# Mutating an antibody Fv against FMP46

The target was the putative mitochondrial redox protein FMP46 from Eremothecium, possibly a single domain of it: MSLLRTLQMQPRVITVFAEHANVGAASEILGALKTASGPKCKVQVSTMFPTLEQLIYMSEINRTAVAAQVPRLSELLQKPSFSEEFSSPLAQCTQDGVWRSQGGLWVDWEKRLLGADGQSVHELLGSSTMTID

The starting binder was this antibody Fv: VH: QVQLKESGPGLVAPSQSLSITCTVSGFSLTSYAVHWVRQPPGKGLEWLGVISSGGRTYYNSALMSRLSINRDNSKSQVFLKLNSLQTDDTAIYYCARVLNPYVLALLYWGQGTLVTVSA VL: DIQMTQSPASLSASVGETVTITCRASENVYDFLAWYQHKQGKSPQLLVYNAKNLAEGVPSRFSGSGSGTQFSLKINSLQPEDFGSYYCQHDIQYPWTFGGGTKLEIK

Co-folded model of the target and the binder:
Amino acid sequence: MSLLRTLQMQPRVITVFAEHANVGAASEILGALKTASGPKCKVQVSTMFPTLEQLIYMSEINRTAVAAQVPRLSELLQKPSFSEEFSSPLAQCTQDGVWRSQGGLWVDWEKRLLGADGQSVHELLGSSTMTID
Amino acid sequence: QVQLKESGPGLVAPSQSLSITCTVSGFSLTSYAVHWVRQPPGKGLEWLGVISSGGRTYYNSALMSRLSINRDNSKSQVFLKLNSLQTDDTAIYYCARVLNPYVLALLYWGQGTLVTVSA
Amino acid sequence: DIQMTQSPASLSASVGETVTITCRASENVYDFLAWYQHKQGKSPQLLVYNAKNLAEGVPSRFSGSGSGTQFSLKINSLQPEDFGSYYCQHDIQYPWTFGGGTKLEIK
């Protein structure tokens, strides 16, 4: 409850974590979200690494997809929430070897859906019977 | 001190249902996932399923049509139910708790309860 | 589902020897792998989590290594109390699966 309450007290939000919105997986994800998410949800891009609480929640949704994008995920999950990686610029995280360059993750916090490419947007949001009002 | 203890029926006939209760102490079920694992005689460990701290359940693919996991948080109890028992469901059944909410290795185990499915 | 393949299935060794048990995952599990010891009549005991971390109270003669799809558990200077079965298990995604086990017999 507390993680969802903290992250989702606002209107439904889909967050895209990406170093740059216009390259690689992030571009494909954002393009797919424009058609799939509809006008009832807010799509936001974060160029900052997740907080520890966000990373835990994302890992509960799809640990495999998160581990593929976040090298050394198991070590990061054991660090205190104040560790410098959390909420730090993704460009720095790429340099530090805890974010794969040109990659991205999208997360629908309310529906608990997560993926790393545009195809996953179509599969998961279509699969969840998109309720675009 | 974290403790888990299984309580089961011992002997059960085929085609009936198995119900096992895991009673926990030293932690809240809303803070830690609890898993079920069994070991048939002479065979290896088999993961059965989990109930997460948030109450969601996930099951072994081969057993999911017969298996359910529920809990009562106020009584600190987790329940395993396995329907349509067969003799190869004979096993020692364990409940176990994850190390912490983030590292999901199974650190704390109950003593196990033997369930024999025999005609 | 991810398959975990352990080898050897059984192993005999003398006290004082060093043994290595291996585990292969059918898919990349990164370092989300645990090792358990299971002695007859006892509950399983966590030895190693996240591939390389010793659980509290586990003797330093145990060590885990590997990542991705290939993992090993090494027991240095084998002791009589080390006999029993050993299992690897991934926790990257549900369902979880154990390896088939390795029975270690001490001469």
């Amino acid at each position: 409850m507390s993680l969802l309450r903290t992250l989702q007290m606002q209107p439904r939000v889909i967050t895209v974590f990406a170093e740059h919105a216009n390259v690689g997986a992030a571009s494909e994800i954002l393009g797919a979200l424009k058609t799939a998410s509809g006008p009832k949800c807010k799509v936001q891009v974060s160029t900052m690494f997740p907080t520890l609480e966000q990373l835990i929640y994302m890992s509960e949704i799809n640990r495999t997809a998160v581990a593929a994008q976040v090298p050394r995920l198991s070590e990061l999950l054991q660090k205190p929430s104040f560790s410098e990686e959390f909420s730090s610029p993704l460009a720095q995280c790429t340099q530090d070897g805890v974010w794969r360059s040109q990659g991205g993750l999208w997360v629908d916090w309310e529906k608990r859906l997560l993926g790393a490419d545009g195809q996953s947007v179509h599969e998961l949001l279509g699969s969840s019977t998109m309720t675009i009002d | 001190q974290v403790q888990l203890k299984e309580s089961g029926p011992g002997l059960v006939a085929p085609s009936q249902s198995l119900s096992i209760t895991c009673t926990v102490s030293g932690f809240s079920l809303t803070s830690y996932a609890v898993h079920w694992v069994r070991q048939p005689p002479g065979k290896g460990l088999e993961w059965l399923g989990v109930i997460s701290s948030g109450g969601r359940t996930y099951y072994n693919s081969a057993l999911m049509s017969r298996l359910s996991i529920n809990r009562d948080n106020s009584k600190s109890q987790v329940f395993l139910k396995l329907n349509s028992l067969q003799t190869d469901d004979t096993a020692i059944y364990y409940c176990a708790r994850v190390l912490n909410p983030y590292v999901l290795a199974l650190l704390y185990w109950g003593q196990g309860t033997l369930v024999t499915v025999s005609a | 589902d991810i398959q975990m393949t352990q080898s050897p299935a059984s192993l005999s060794a003398s006290v004082g020897e060093t043994v290595t048990i291996t585990c292969r995952a059918s898919e990349n599990v990164y370092d989300f792998l645990a090792w358990y010891q299971h002695k007859q009549g006892k509950s399983p005991q966590l030895l190693v989590y996240n591939a390389k971390n010793l659980a509290e109270g586990v003797p330093s003669r145990f060590s885990g290594s590997g990542s991705g799809t290939q993992f090993s558990l090494k027991i240095n200077s084998l002791q009589p109390e080390d006999f029993g079965s050993y299992y690897c298990q991934h926790d990257i995604q549900y369902p979880w699966t154990f390896g088939g086990g390795t029975k270690l017999e001490i001469k």

The site was mostly helical, comprising I56, R63, T64, A67, A68, L73, S74, L77 and Q78, with R112 on a strand. CDR-H3 reached I56, R63 and Q78, CDR-H2 lay by R112, and the light-chain loops covered residues between R63 and S74.

Heavy- and light-chain residues carry the prefixes H: and L: and are numbered sequentially along each chain, not by an antibody scheme; target residues have no prefix. All structures and binding outcomes here were computed, and none was measured. Each mutant was made from, and compared with, the best design so far, called the parent.

## L:W96F

One would expect the L:W96F mutant to bind more tightly than the starting Fv. Neither ring made steady contact with the target from this CDR-L3 position, and the salt bridge between L:D91 and R63 was lost, so the contacts did not explain the gain. The mutant became the parent.

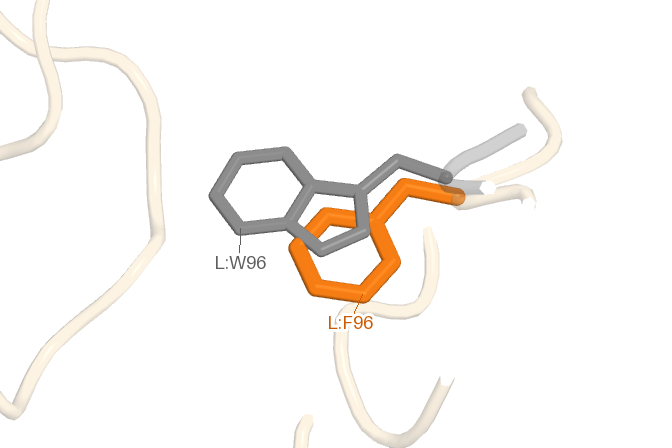
L:W96F, with the old side chain gray and the new one orange; target residues, blue in these close-ups, are too distant to appear here. In every panel, a dashed line is a polar contact in that particular model; the text goes by what most predictions agree on, which may be fewer bonds.

## L:F32W

L:F32W made the binder far less potent in the prediction, leaving no reliable binding pose. In CDR-L1, L:F32 had rested against R63, L73 and S74. That space probably suited a phenyl ring but could not take the larger indole.

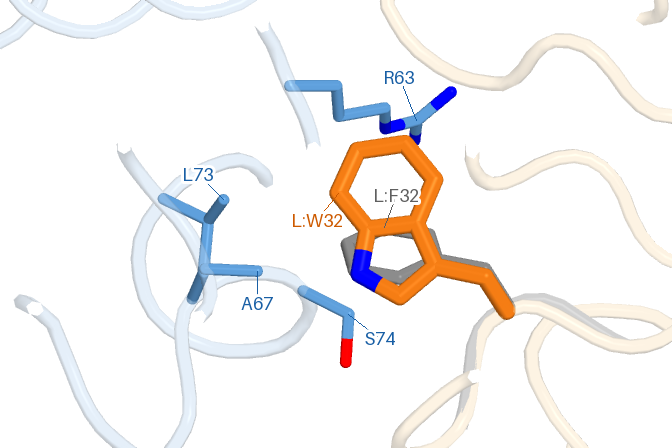
L:F32W overlaid on the parent's pose, with R63, A67, L73 and S74.

## L:Y30G

In the L:Y30G mutant, predicted recognition of the target was much poorer, and the Fv could not be placed with confidence. The CDR-L1 tyrosine had covered A67 and A68, whose small methyl groups offer a surface for a flat ring. Glycine presumably left that patch bare and may also have loosened the loop.

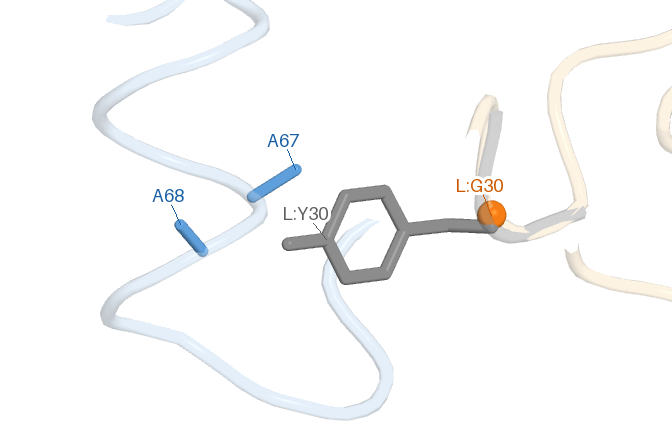
L:Y30G, with A67 and A68.

## H:L104M

H:L104M was expected to bind far more weakly than the parent, and no convincing complex emerged. The CDR-H3 leucine had leaned against R63. Methionine is also hydrophobic, so its longer, more flexible, unbranched shape was the likelier problem.

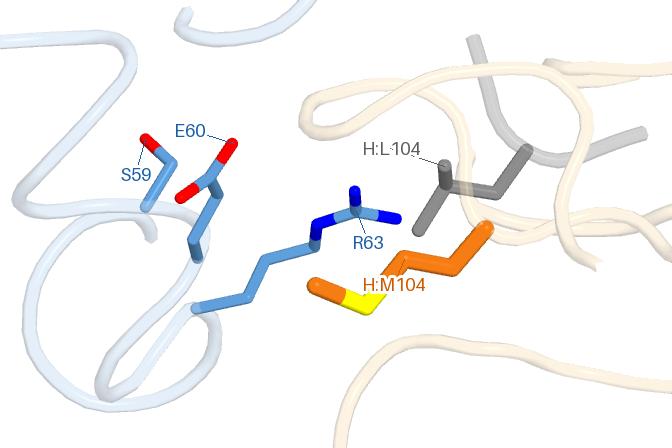
H:L104M, with S59, E60 and R63.

## H:R56E

H:R56E raised the binder's predicted potency. The CDR-H2 arginine had pressed against R112, putting like charges side by side. Glutamate only grazed R112 in this model, so relief of repulsion seemed a better explanation than any new close contact. The mutation joined L:W96F in the parent.

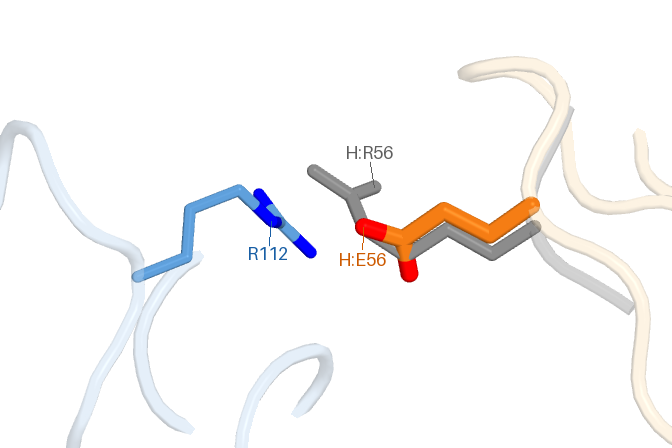
H:R56E, with R112.

## L:Y30H

With L:Y30H, modelled recognition was far poorer. Histidine kept the contact with A67 but not with A68, the pose shifted, and H:Y102 lost the contacts it made with L77 and Q78 in the parent. Together with the glycine result, this suggested that covering both alanines helped position the whole Fv.

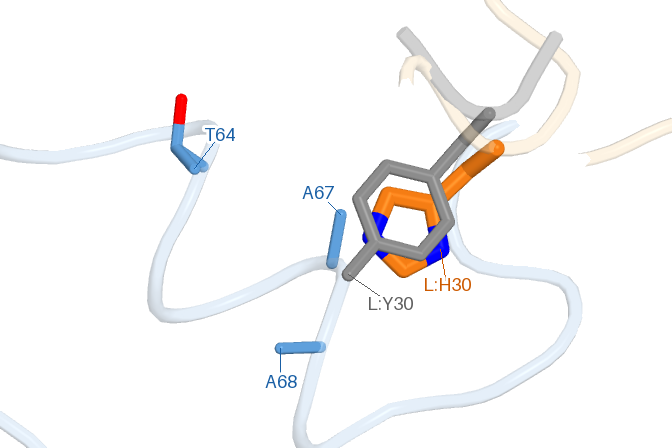
L:Y30H, with T64, A67 and A68.

## L:I92Y

One would expect L:I92Y to bind much more weakly than the parent; its placement on the target was uncertain. The CDR-L3 isoleucine had nestled against R63 and T64, where a long aromatic side chain was probably too bulky.

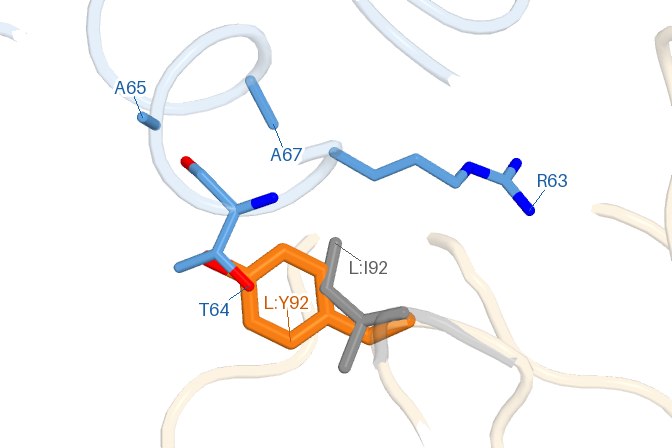
L:I92Y overlaid on the parent's pose, with R63, T64, A65 and A67.

## L:I92N

L:I92N sharply reduced predicted potency and likewise gave no dependable pose. Asparagine is close to isoleucine in size, so crowding was an unlikely cause. The contact with R63 and T64 seemed to need a nonpolar surface as well as a modest volume.

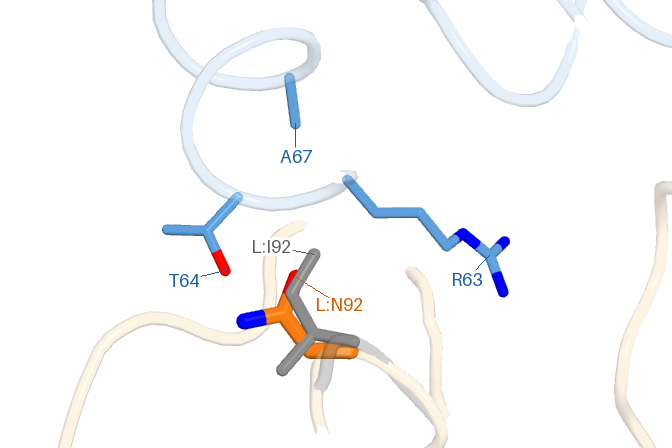
L:I92N overlaid on the parent's pose, with R63, T64 and A67.

## L:D91K

In the L:D91K mutant, computed recognition was much poorer, with no trustworthy binding mode. The CDR-L3 aspartate had kept a backbone hydrogen bond to R63 even after losing its salt bridge. Lysine could in principle preserve a backbone bond, but it brought a long, positive side chain near the arginine, which plausibly repelled it.

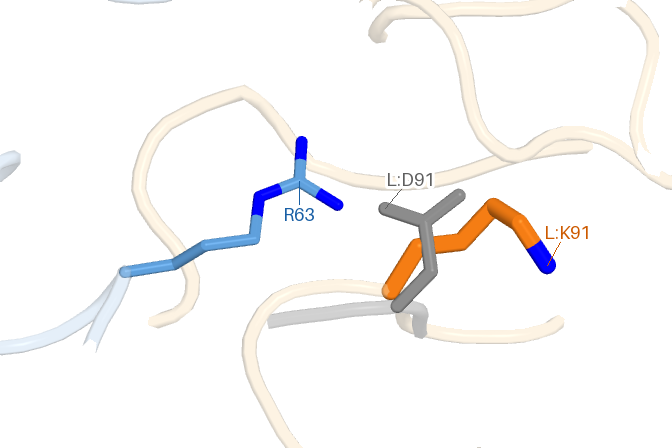
L:D91K overlaid on the parent's pose, with R63.

## H:Y102L

H:Y102L was predicted to bind more weakly than the parent. The CDR-H3 tyrosine had spanned I56, L77 and Q78. Leucine retained I56 and gained a backbone hydrogen bond to R63, but let go of L77 and Q78. The new bond apparently did not make up for the lost packing.

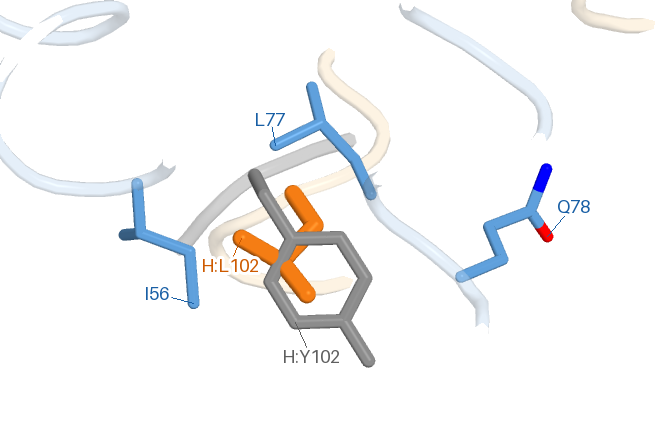
H:Y102L, with I56, L77 and Q78.

## H:L104S

H:L104S left the binder less potent in the model. Serine replaced leucine's packing against R63 with a hydrogen bond to it, which may explain why it fared less badly than methionine. Both results suggested that leucine's branched shape suited this spot.

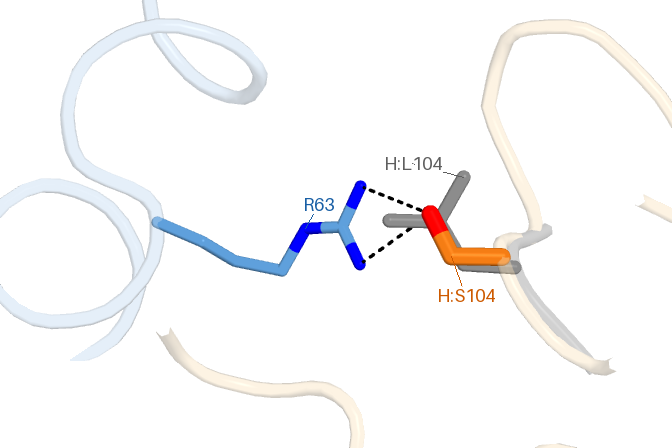
H:L104S, with R63.

## L:I92L

In the L:I92L mutant, predicted recognition was essentially intact. Leucine lay against R63 and T64 as isoleucine had, although H:Y102 lost touch with I56. Unlike tyrosine and asparagine, it preserved both size and hydrophobicity, which probably explained the tolerance. With no clear gain, the parent kept isoleucine.

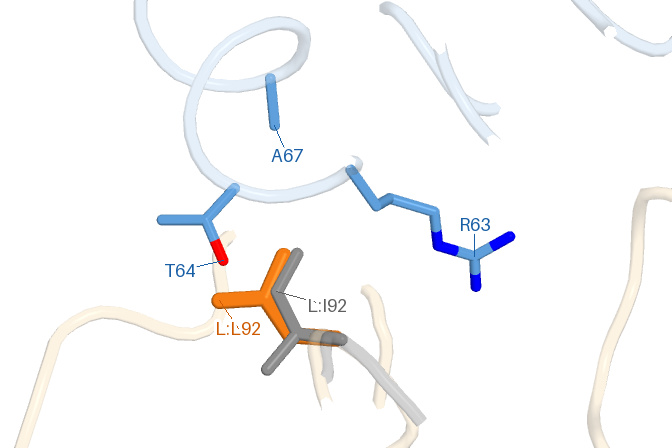
L:I92L, with R63, T64 and A67.

## L:Y30D

One would expect far weaker binding from L:Y30D, for which the model found no reliable pose. Aspartate is short and charged, and A67 and A68 offered no charged partner. Like glycine and histidine, it presumably could not stand in for tyrosine's broad ring.

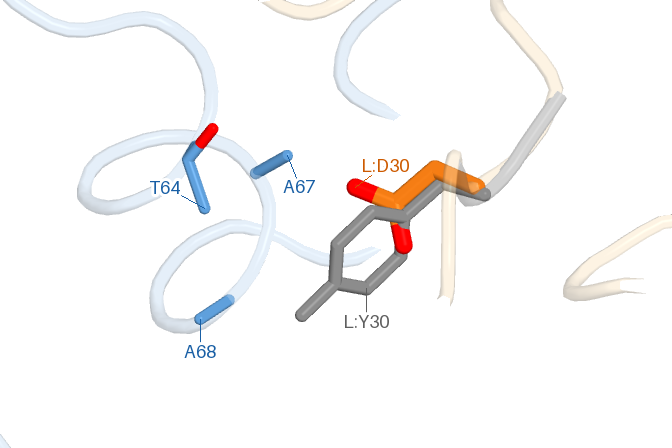
L:Y30D overlaid on the parent's pose, with T64, A67 and A68.

## H:Y102V

H:Y102V made the binder more potent by prediction. Valine gave up tyrosine's contact with Q78, but held I56 and L77 and formed a backbone hydrogen bond to R63. Leucine had made that bond too while losing L77, so the advantage may have come from combining the bond with both hydrophobic contacts. The mutation was carried into the parent.

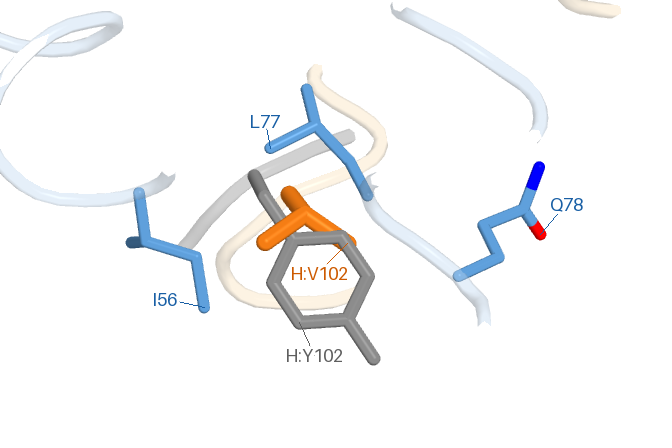
H:Y102V, with I56, L77 and Q78.

## L:N50Y

With L:N50Y, modelled recognition was poorer. In the parent, the CDR-L2 asparagine only brushed S74 and Q78, whereas tyrosine sat firmly against both. The contacts did not account for the loss, though a bulky ring may have been a poor match for these polar residues. The parent kept asparagine.

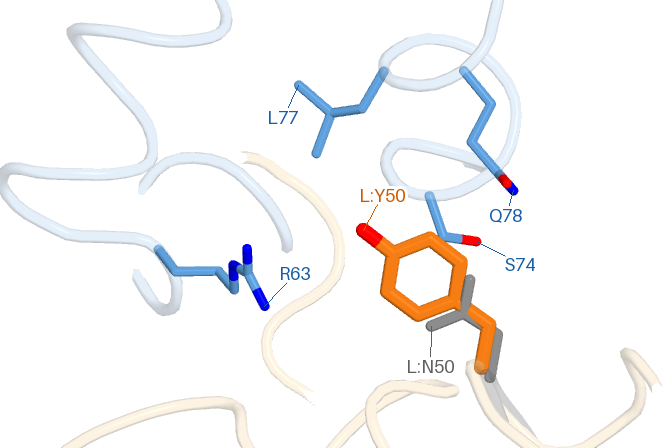
L:N50Y, with R63, S74, L77 and Q78.

## L:Y49F

L:Y49F was expected to bind about as tightly as the parent. This framework residue made only glancing contact with Q78, with or without its hydroxyl, which therefore seemed to contribute little. The mutation was not kept.

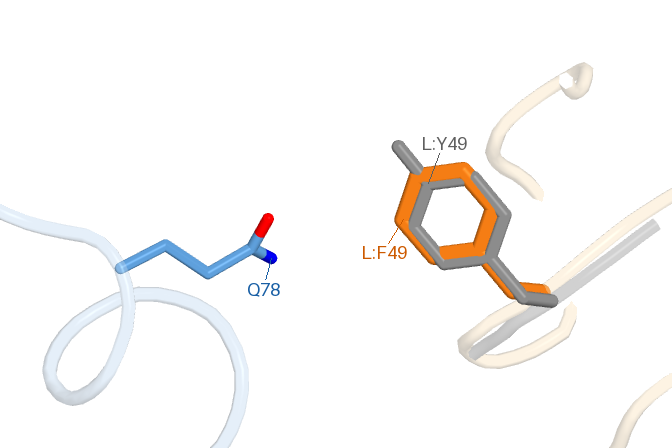
L:Y49F, with Q78.

## The final design

The best design combined L:W96F, H:R56E and H:Y102V: VH: QVQLKESGPGLVAPSQSLSITCTVSGFSLTSYAVHWVRQPPGKGLEWLGVISSGGETYYNSALMSRLSINRDNSKSQVFLKLNSLQTDDTAIYYCARVLNPVVLALLYWGQGTLVTVSA VL: DIQMTQSPASLSASVGETVTITCRASENVYDFLAWYQHKQGKSPQLLVYNAKNLAEGVPSRFSGSGSGTQFSLKINSLQPEDFGSYYCQHDIQYPFTFGGGTKLEIK

It was predicted to bind far better than the starting Fv, and its interface was modelled with confidence. In this complex H:E56 formed a salt bridge with R112, closer engagement than when the mutation was first introduced.

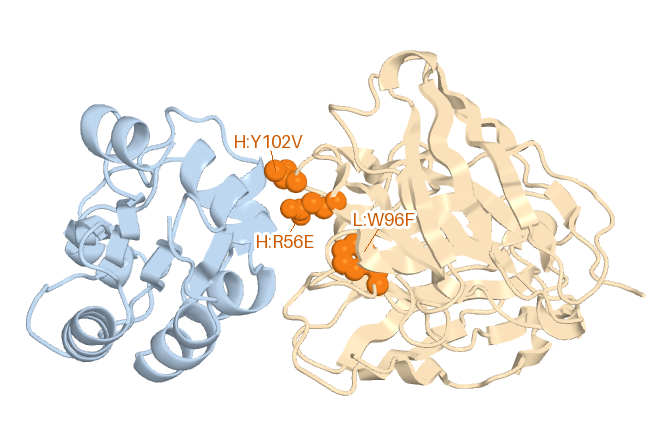
The final complex, with the target pale blue, the binder pale orange and the mutated side chains as orange spheres.

## What the target wants from a binder

The predictions favored an interface built around R63, with L:F32, H:L104 and L:I92 against it and backbone hydrogen bonds from L:D91 and H:V102. That meant phenylalanine at L:32, leucine at H:104, isoleucine or leucine at L:92, and aspartate at L:91. They also favored tyrosine at L:30 over A67 and A68, compact valine at H:102 against I56 and L77, and an acidic residue at H:56 facing R112. Phenylalanine was preferred to tryptophan at L:96, for reasons the contacts did not reveal. H:V103 against Q78 and the hydrogen bond from L:D31 to S74 persisted, but neither position was mutated.

The predictions argued against positive charge near R63 or R112, larger rings at L:32 or L:92, a polar residue at L:92, and smaller residues at L:30. Methionine or serine at H:104, leucine at H:102 and tyrosine at L:50 were also disfavored. Fit appeared to matter more than added contact, since even a swap between hydrophobic residues could undo the modelled complex.